Nanobody mutations against a lysozyme

The target is lysozyme from Christiangramia fulva: MKKKMEPSDLLVDFVAEYEQKHDGSREMIGLQPKPDAVGNWTEGFGHAMIDEYGDFRTVRDYPTLESILPFSQVHTDEEAWALLKWDLRNKAAGANMRLRVELPQNKFDAILSHSFNCGYSQKLYHLVNTKAPDRLIKEWFTKHYVTANGIKLQGLVLRRHDEWEIFSQGEYKRDYKISA

The starting nanobody, numbered sequentially rather than by an antibody scheme: QVQLQESGGGLVQPGGSLRLSCAASGFTFEYYNWGWFRQAPGKEREFVAASLSALGRTNYADSVKGRFTISTDNAKNTVYLQMNSLNSGDTAVYYCAAASVNSPDFSRPSSYNYWGQGTQVTVSS

All structures and binding outcomes here are predictions from modelled interfaces, not measurements.

Round 1. Do Tyr31Asn, Asn102Gly and Ser107Asp raise binding over the reference, initially the starting nanobody? Prediction: They don't; they lower it sharply, and are discarded. In the reference, CDR1's Tyr31 lies against target Arg89, while CDR3's Asn102 hydrogen-bonds to target Gln73 and touches Trp86. Ser107 has no lasting contact. The variant has no reliable placement, perhaps because two contacting side chains shrink at once.

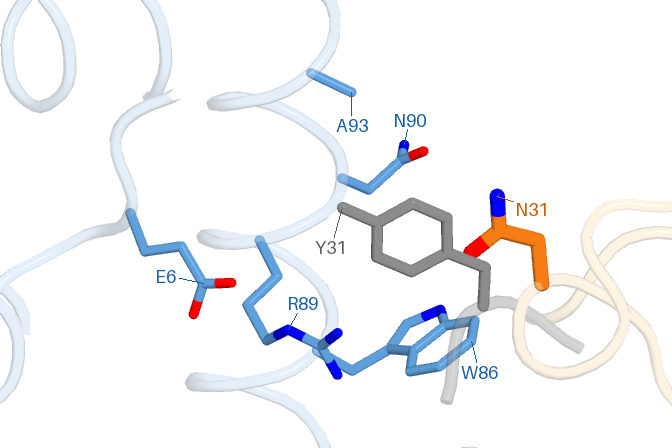
Tyr31Asn near target Trp86, Arg89 and Asn90, with the old side chain gray, the new one orange and target residues blue. Dashes in these pictures mark polar contacts in a single prediction; some don't hold up in repeat predictions, and the text doesn't count them.

Round 2. Do Tyr31Met, Tyr32Leu and Leu55Lys leave binding unchanged? Prediction: No, it goes far down, and the reference stays. Two CDR1 rings disappear, one resting on target Arg89 and one grazing Trp86. CDR2's Leu55, previously against target Gln73 and Glu79, becomes charged. Lysine might seem a natural partner for glutamate, but no dependable pose emerges to support that pairing.

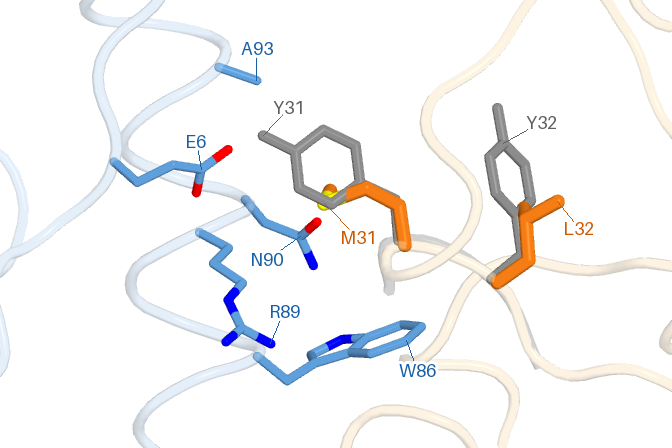
Tyr31Met and Tyr32Leu, overlaid near target Trp86 and Arg89.

Round 3. Judge the Tyr31Phe, Ala54Pro variant: does binding drop? Prediction: Yes, steeply, so it is set aside. Binder position 31, next to target Arg89, loses only a hydroxyl. Proline stiffens CDR2 where Ala54 touches target Trp86 and shares a backbone hydrogen bond with Leu83. The variant's position is uncertain, and this round cannot separate the two effects.

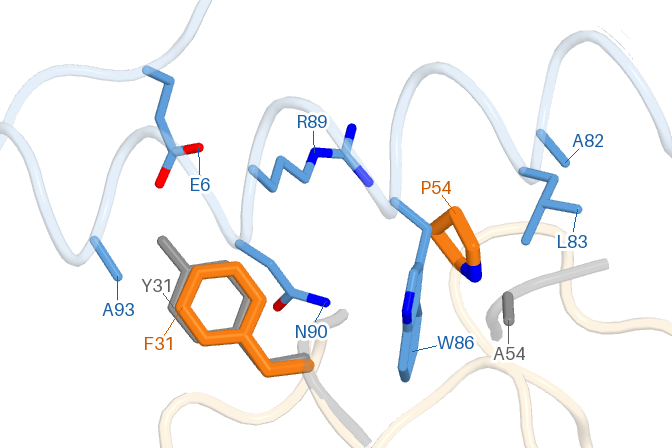
Tyr31Phe and Ala54Pro, overlaid near target Leu83, Trp86 and Arg89.

Round 4. After Arg57Glu, Pro104Met and Asp105Glu, does the binder attach better than before? Prediction: No, much less well, and none is kept. CDR2's Arg57 forms a salt bridge with target Glu79 and hydrogen bonds with His75 and the Gln73 backbone, so reversing its charge plausibly brings repulsion. CDR3 also loses the proline resting on target Gln73 and retains a negative charge that lay near Glu52. No convincing complex results.

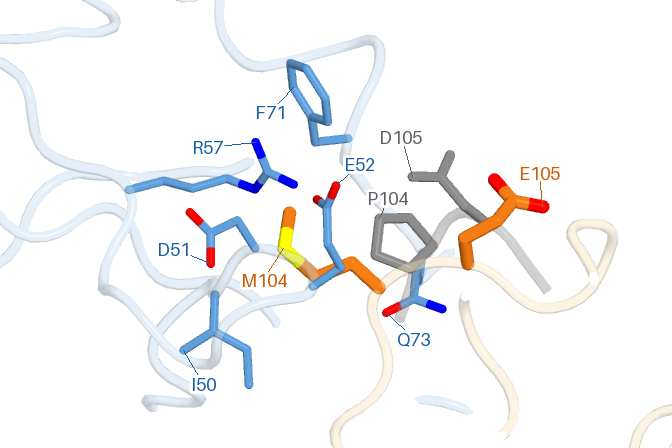
Pro104Met and Asp105Glu, overlaid near target Glu52, Phe71 and Gln73.

Round 5. Which binds more tightly, the Tyr31Glu, Tyr32Met, Ala54Tyr variant or the reference? Prediction: The reference, by a wide margin, so it stays. Glutamate could in principle pair with target Arg89, but both CDR1 rings are gone, and tyrosine may crowd the space that the binder's Ala54 occupies beside target Leu83 and Trp86. Without a trustworthy pose, these remain guesses.

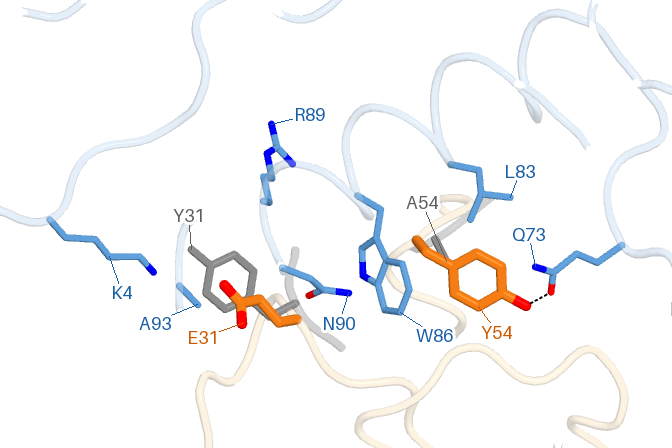
Ala54Tyr and Tyr31Glu near target Leu83, Trp86 and Arg89.

Round 6. Say whether Trp34Phe, Ser100Arg and Asn113Arg raise binding. Prediction: They don't; they lower it greatly, and are dropped. The binder's Trp34 and Asn113 have no stable target contacts, and Ser100 only brushes target Trp86. Lost contacts therefore do little to explain why the variant fails to settle; altered support for the loops is one possibility.

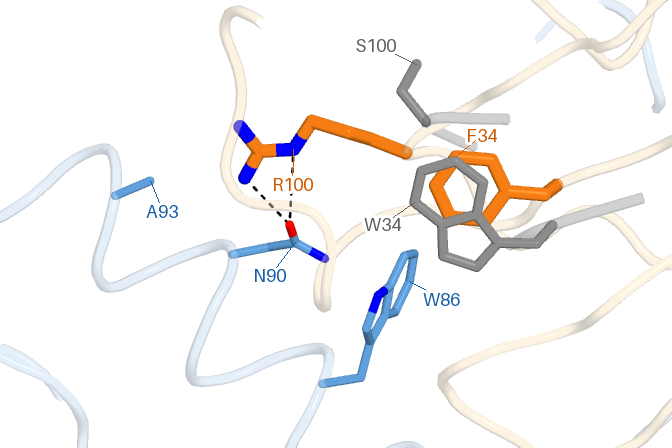
Ser100Arg and Trp34Phe with target Trp86, Asn90 and Ala93.

Round 7. Do Ser103Ile and Asp105Asn leave binding unchanged? Prediction: No, it goes down, and the reference stands. Neutralizing the binder's Asp105 should ease repulsion from target Glu52. However, Ser103 hydrogen-bonds through its backbone to target Gln73, and a branched isoleucine might reshape that stretch of CDR3. The variant cannot be placed with confidence.

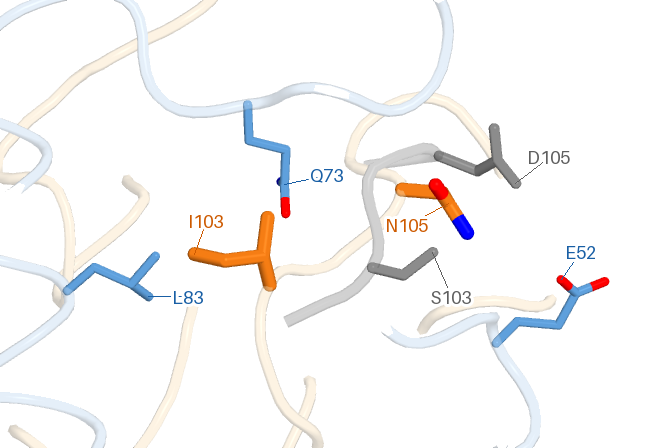
Ser103Ile and Asp105Asn, overlaid near target Glu52 and Gln73.

Round 8. Judge the Glu30Asp, Asn102Tyr variant: does binding drop? Prediction: No, it climbs, and this becomes the reference. Binder position 102 gives up its hydrogen bond to target Gln73, but the new ring lies against His47, Leu83 and Trp86, a largely nonpolar patch that should suit an aromatic group. The shorter Asp30 only skims target Trp86 and Arg89, where glutamate rested on Arg89. Elsewhere, the binder's Tyr31 reaches target Glu6, Pro104 moves to Ile50, and Arg57 adds a hydrogen bond to Gln73 as Leu55 leaves it. The ring is a plausible contributor, though neither mutation is tested alone.

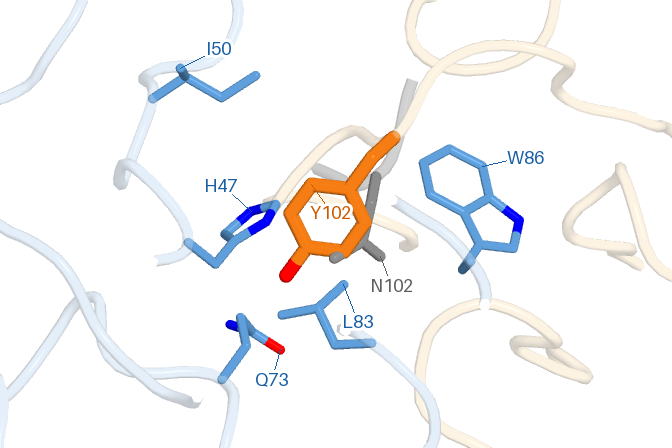
Asn102Tyr among target His47, Ile50, Leu83 and Trp86.

Round 9. After Gly56Leu, Asp105Phe and Ser107Asp, does the binder attach better? Prediction: Yes, it does, and all three carry forward. CDR2's Leu56 sits against the target's helical Ala82, which glycine scarcely reached. CDR3's Phe105 meets target Phe71, where aspartate no longer had a steady partner. Both plausibly bury more hydrophobic surface, while position 107 still has no regular contact. The binder's Tyr31 shifts from target Glu6 and Arg89 to Trp86, Asp30 gains a backbone hydrogen bond to Trp86, and Leu55 returns to Gln73.

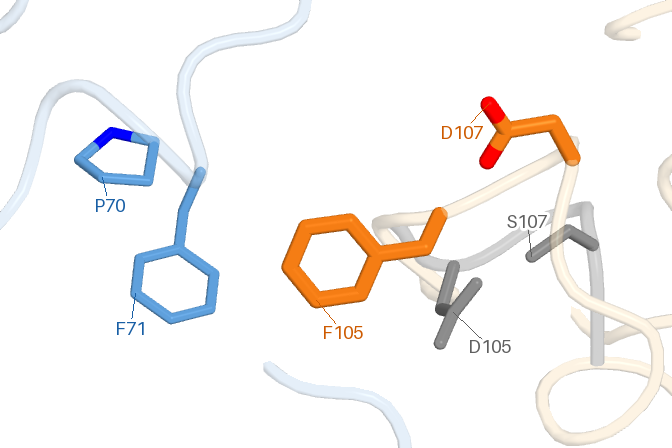
Asp105Phe and Ser107Asp with target Pro70 and Phe71.

Round 10. Which binds more tightly, the Ser53Ile, Ala54Pro, Ala99Ile variant or the reference? Prediction: The variant, which becomes the new reference. Pro54 preserves alanine's backbone hydrogen bond with target Leu83 and its contact with Trp86, so proline is acceptable here despite round 3. Ile53 loses serine's faint touch on Trp86, and neither isoleucine engages the target steadily. The binder's Tyr31 gains target Asn90, and Pro104 regains Gln73. The mutated residues add no contacts themselves, so any benefit may come through loop shape.

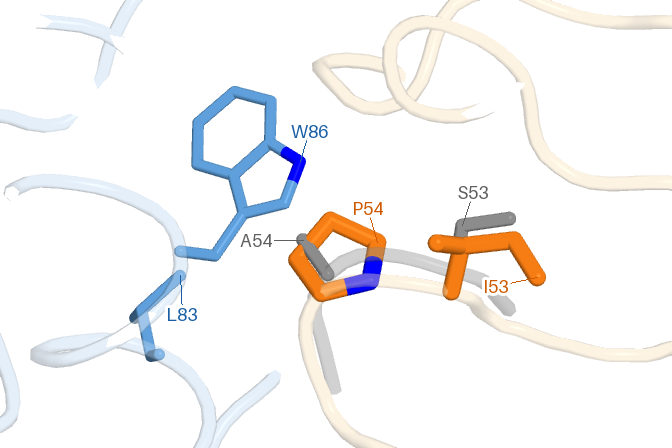
Ala54Pro and Ser53Ile with target Leu83 and Trp86.

Round 11. Say whether Tyr31Gly, Ile99Ala and Ser103Asn raise binding. Prediction: They don't; it falls heavily, and the reference is retained. The binder's Tyr31 lies against target Trp86 and Asn90 and hydrogen-bonds to the latter, whereas glycine hardly reaches Trp86. Position 103 loses a light touch on target Gln73, and position 99 has no steady contact either way. The missing tyrosine is the likeliest cause, though it is not isolated.

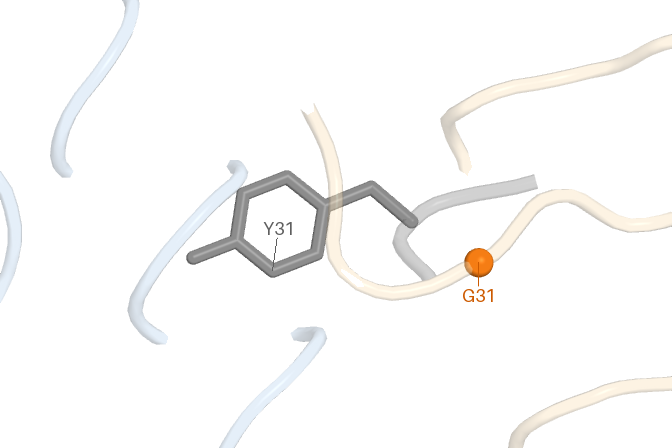
Tyr31Gly in an overlay, with no target residue near enough to draw.

Round 12. Do Leu55Met, Leu56Tyr and Phe105Tyr leave binding unchanged? Prediction: No, it plunges, and all are rejected. The binder's Leu55 fits against target Gln73, Glu79 and Leu83, and Leu56 covers Ala82, while Phe105 now only grazes Phe71. A flexible methionine and a larger ring may fit the helix poorly, but there is no reliable pose to check.

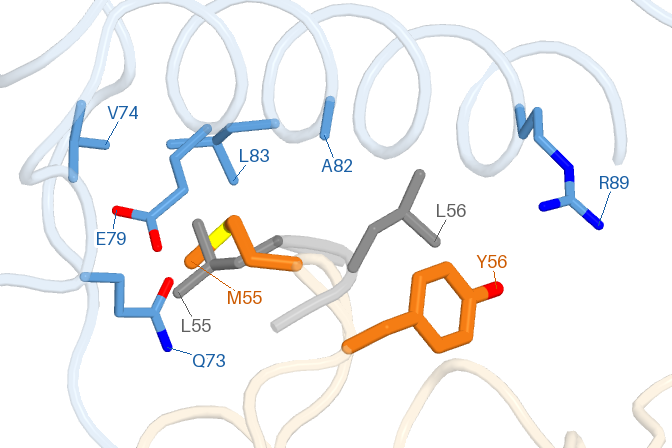
Leu55Met and Leu56Tyr near target Gln73, Glu79, Ala82 and Leu83.

Round 13. Judge the Tyr31Ser, Asn33Thr variant: does binding drop? Prediction: Yes, severely, so the reference remains. Serine keeps a hydroxyl but lacks the reach and flat surface that tyrosine offers target Trp86 and Asn90. The binder's Asn33 has no persistent contact to lose, which points toward position 31, although the variant's placement is unresolved.

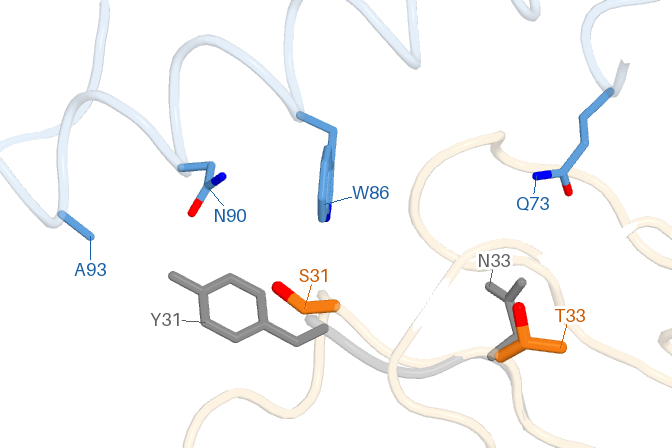
Tyr31Ser and Asn33Thr, overlaid near target Trp86 and Asn90.

Round 14. After Arg57Lys and Ser100Thr, does the binder attach better? Prediction: No, far less well, and neither is adopted. Lysine keeps the charge but lacks arginine's broad guanidinium group, which can engage target Gln73, His75 and Glu79 together. The binder's Ser100 merely skims target Glu52. No secure pose appears, suggesting that charge alone is insufficient at position 57, though threonine may share the blame.

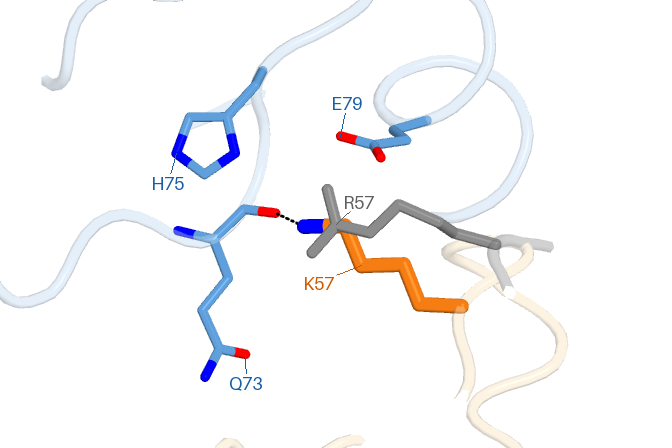
Arg57Lys near target Gln73, His75 and Glu79.

Round 15. Which binds more tightly, the Asp30Arg, Tyr31Phe, Arg57Asp variant or the reference? Prediction: The reference, by far, and it stays. The variant docks differently. Binder position 30 loses its backbone hydrogen bond to target Trp86, and Phe31 lands on Tyr53 and Gly54 instead of Trp86 and Asn90. Asp57 just brushes target Arg89, abandoning arginine's network, possibly because Glu79 repels it.

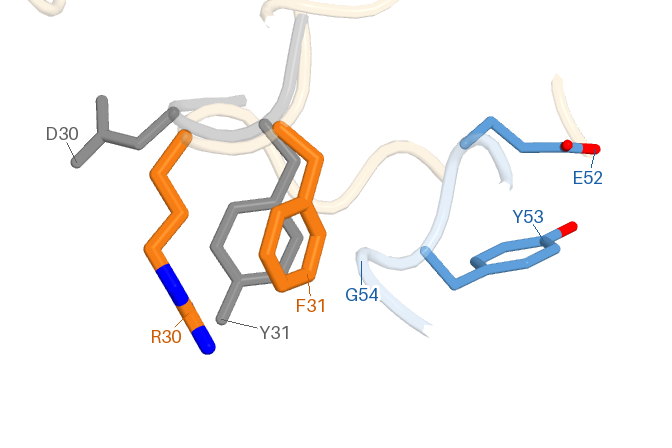
Tyr31Phe and Asp30Arg in an overlay with target Glu52, Tyr53 and Gly54.

Round 16. Say whether Asn33Asp, Leu55Tyr and Tyr102Phe raise binding. Prediction: They don't; they reduce it drastically, and are discarded. The binder's Tyr102, now against target Ile50 and Trp86, loses its hydroxyl, and position 33, without a steady partner, gains a charge. Tyrosine may overfill Leu55's place beside target Gln73, Glu79 and Leu83. With no credible pose, the cause stays open.

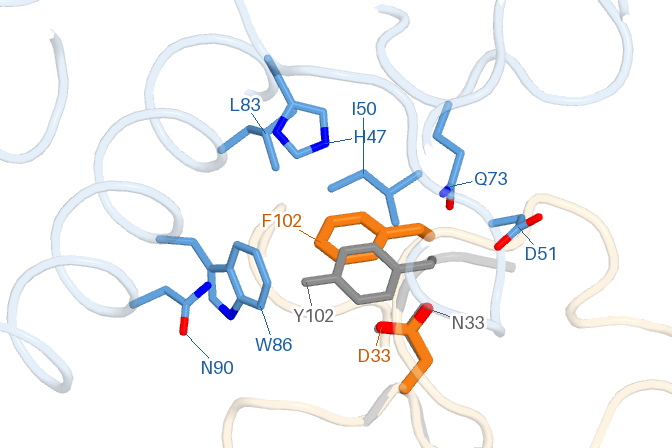
Tyr102Phe and Asn33Asp, overlaid near target Ile50, Trp86 and Asn90.

The best design comes from round 10 and carries Glu30Asp, Ser53Ile, Ala54Pro, Gly56Leu, Ala99Ile, Asn102Tyr, Asp105Phe and Ser107Asp. It is predicted to bind far better than the start, with moderate confidence in its interface.

Its sequence is: QVQLQESGGGLVQPGGSLRLSCAASGFTFDYYNWGWFRQAPGKEREFVAASLIPLLRTNYADSVKGRFTISTDNAKNTVYLQMNSLNSGDTAVYYCAAISVYSPFFDRPSSYNYWGQGTQVTVSS

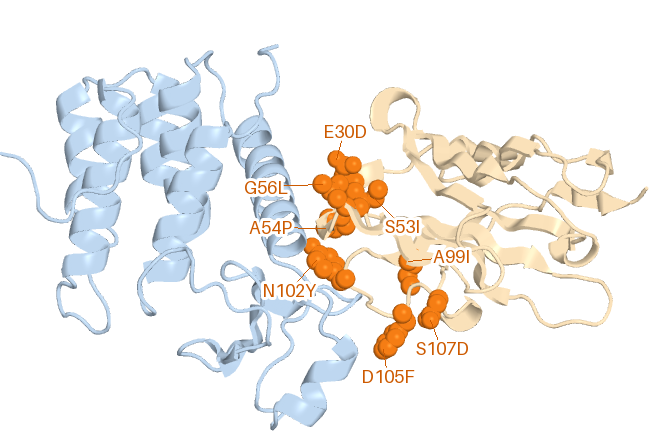
The whole final complex, with the target pale blue, the binder pale orange and side chains changed from the start as orange spheres.

The predictions favor a binder that surrounds the target's helical Trp86, here with Tyr31, Pro54, Val101 and Tyr102. Tyr31 also hydrogen-bonds to target Asn90, and Tyr102 reaches Ile50. They favor leucines at binder positions 55 and 56 along the target helix bearing Glu79, Ala82 and Leu83, and arginine at 57 to link Glu79 with the Gln73 and His75 loop. The binder's Pro104 rests on target Phe71 and Gln73, while the backbones of Asp30, Pro54 and Val101 hydrogen-bond to Trp86, Leu83 and Gln73 respectively.

They disfavor replacing the binder's Tyr31, Leu55 or Arg57, even with similar residues, and especially placing a negative charge opposite target Glu79. Because every round combines mutations, these preferences are inferences rather than isolated effects.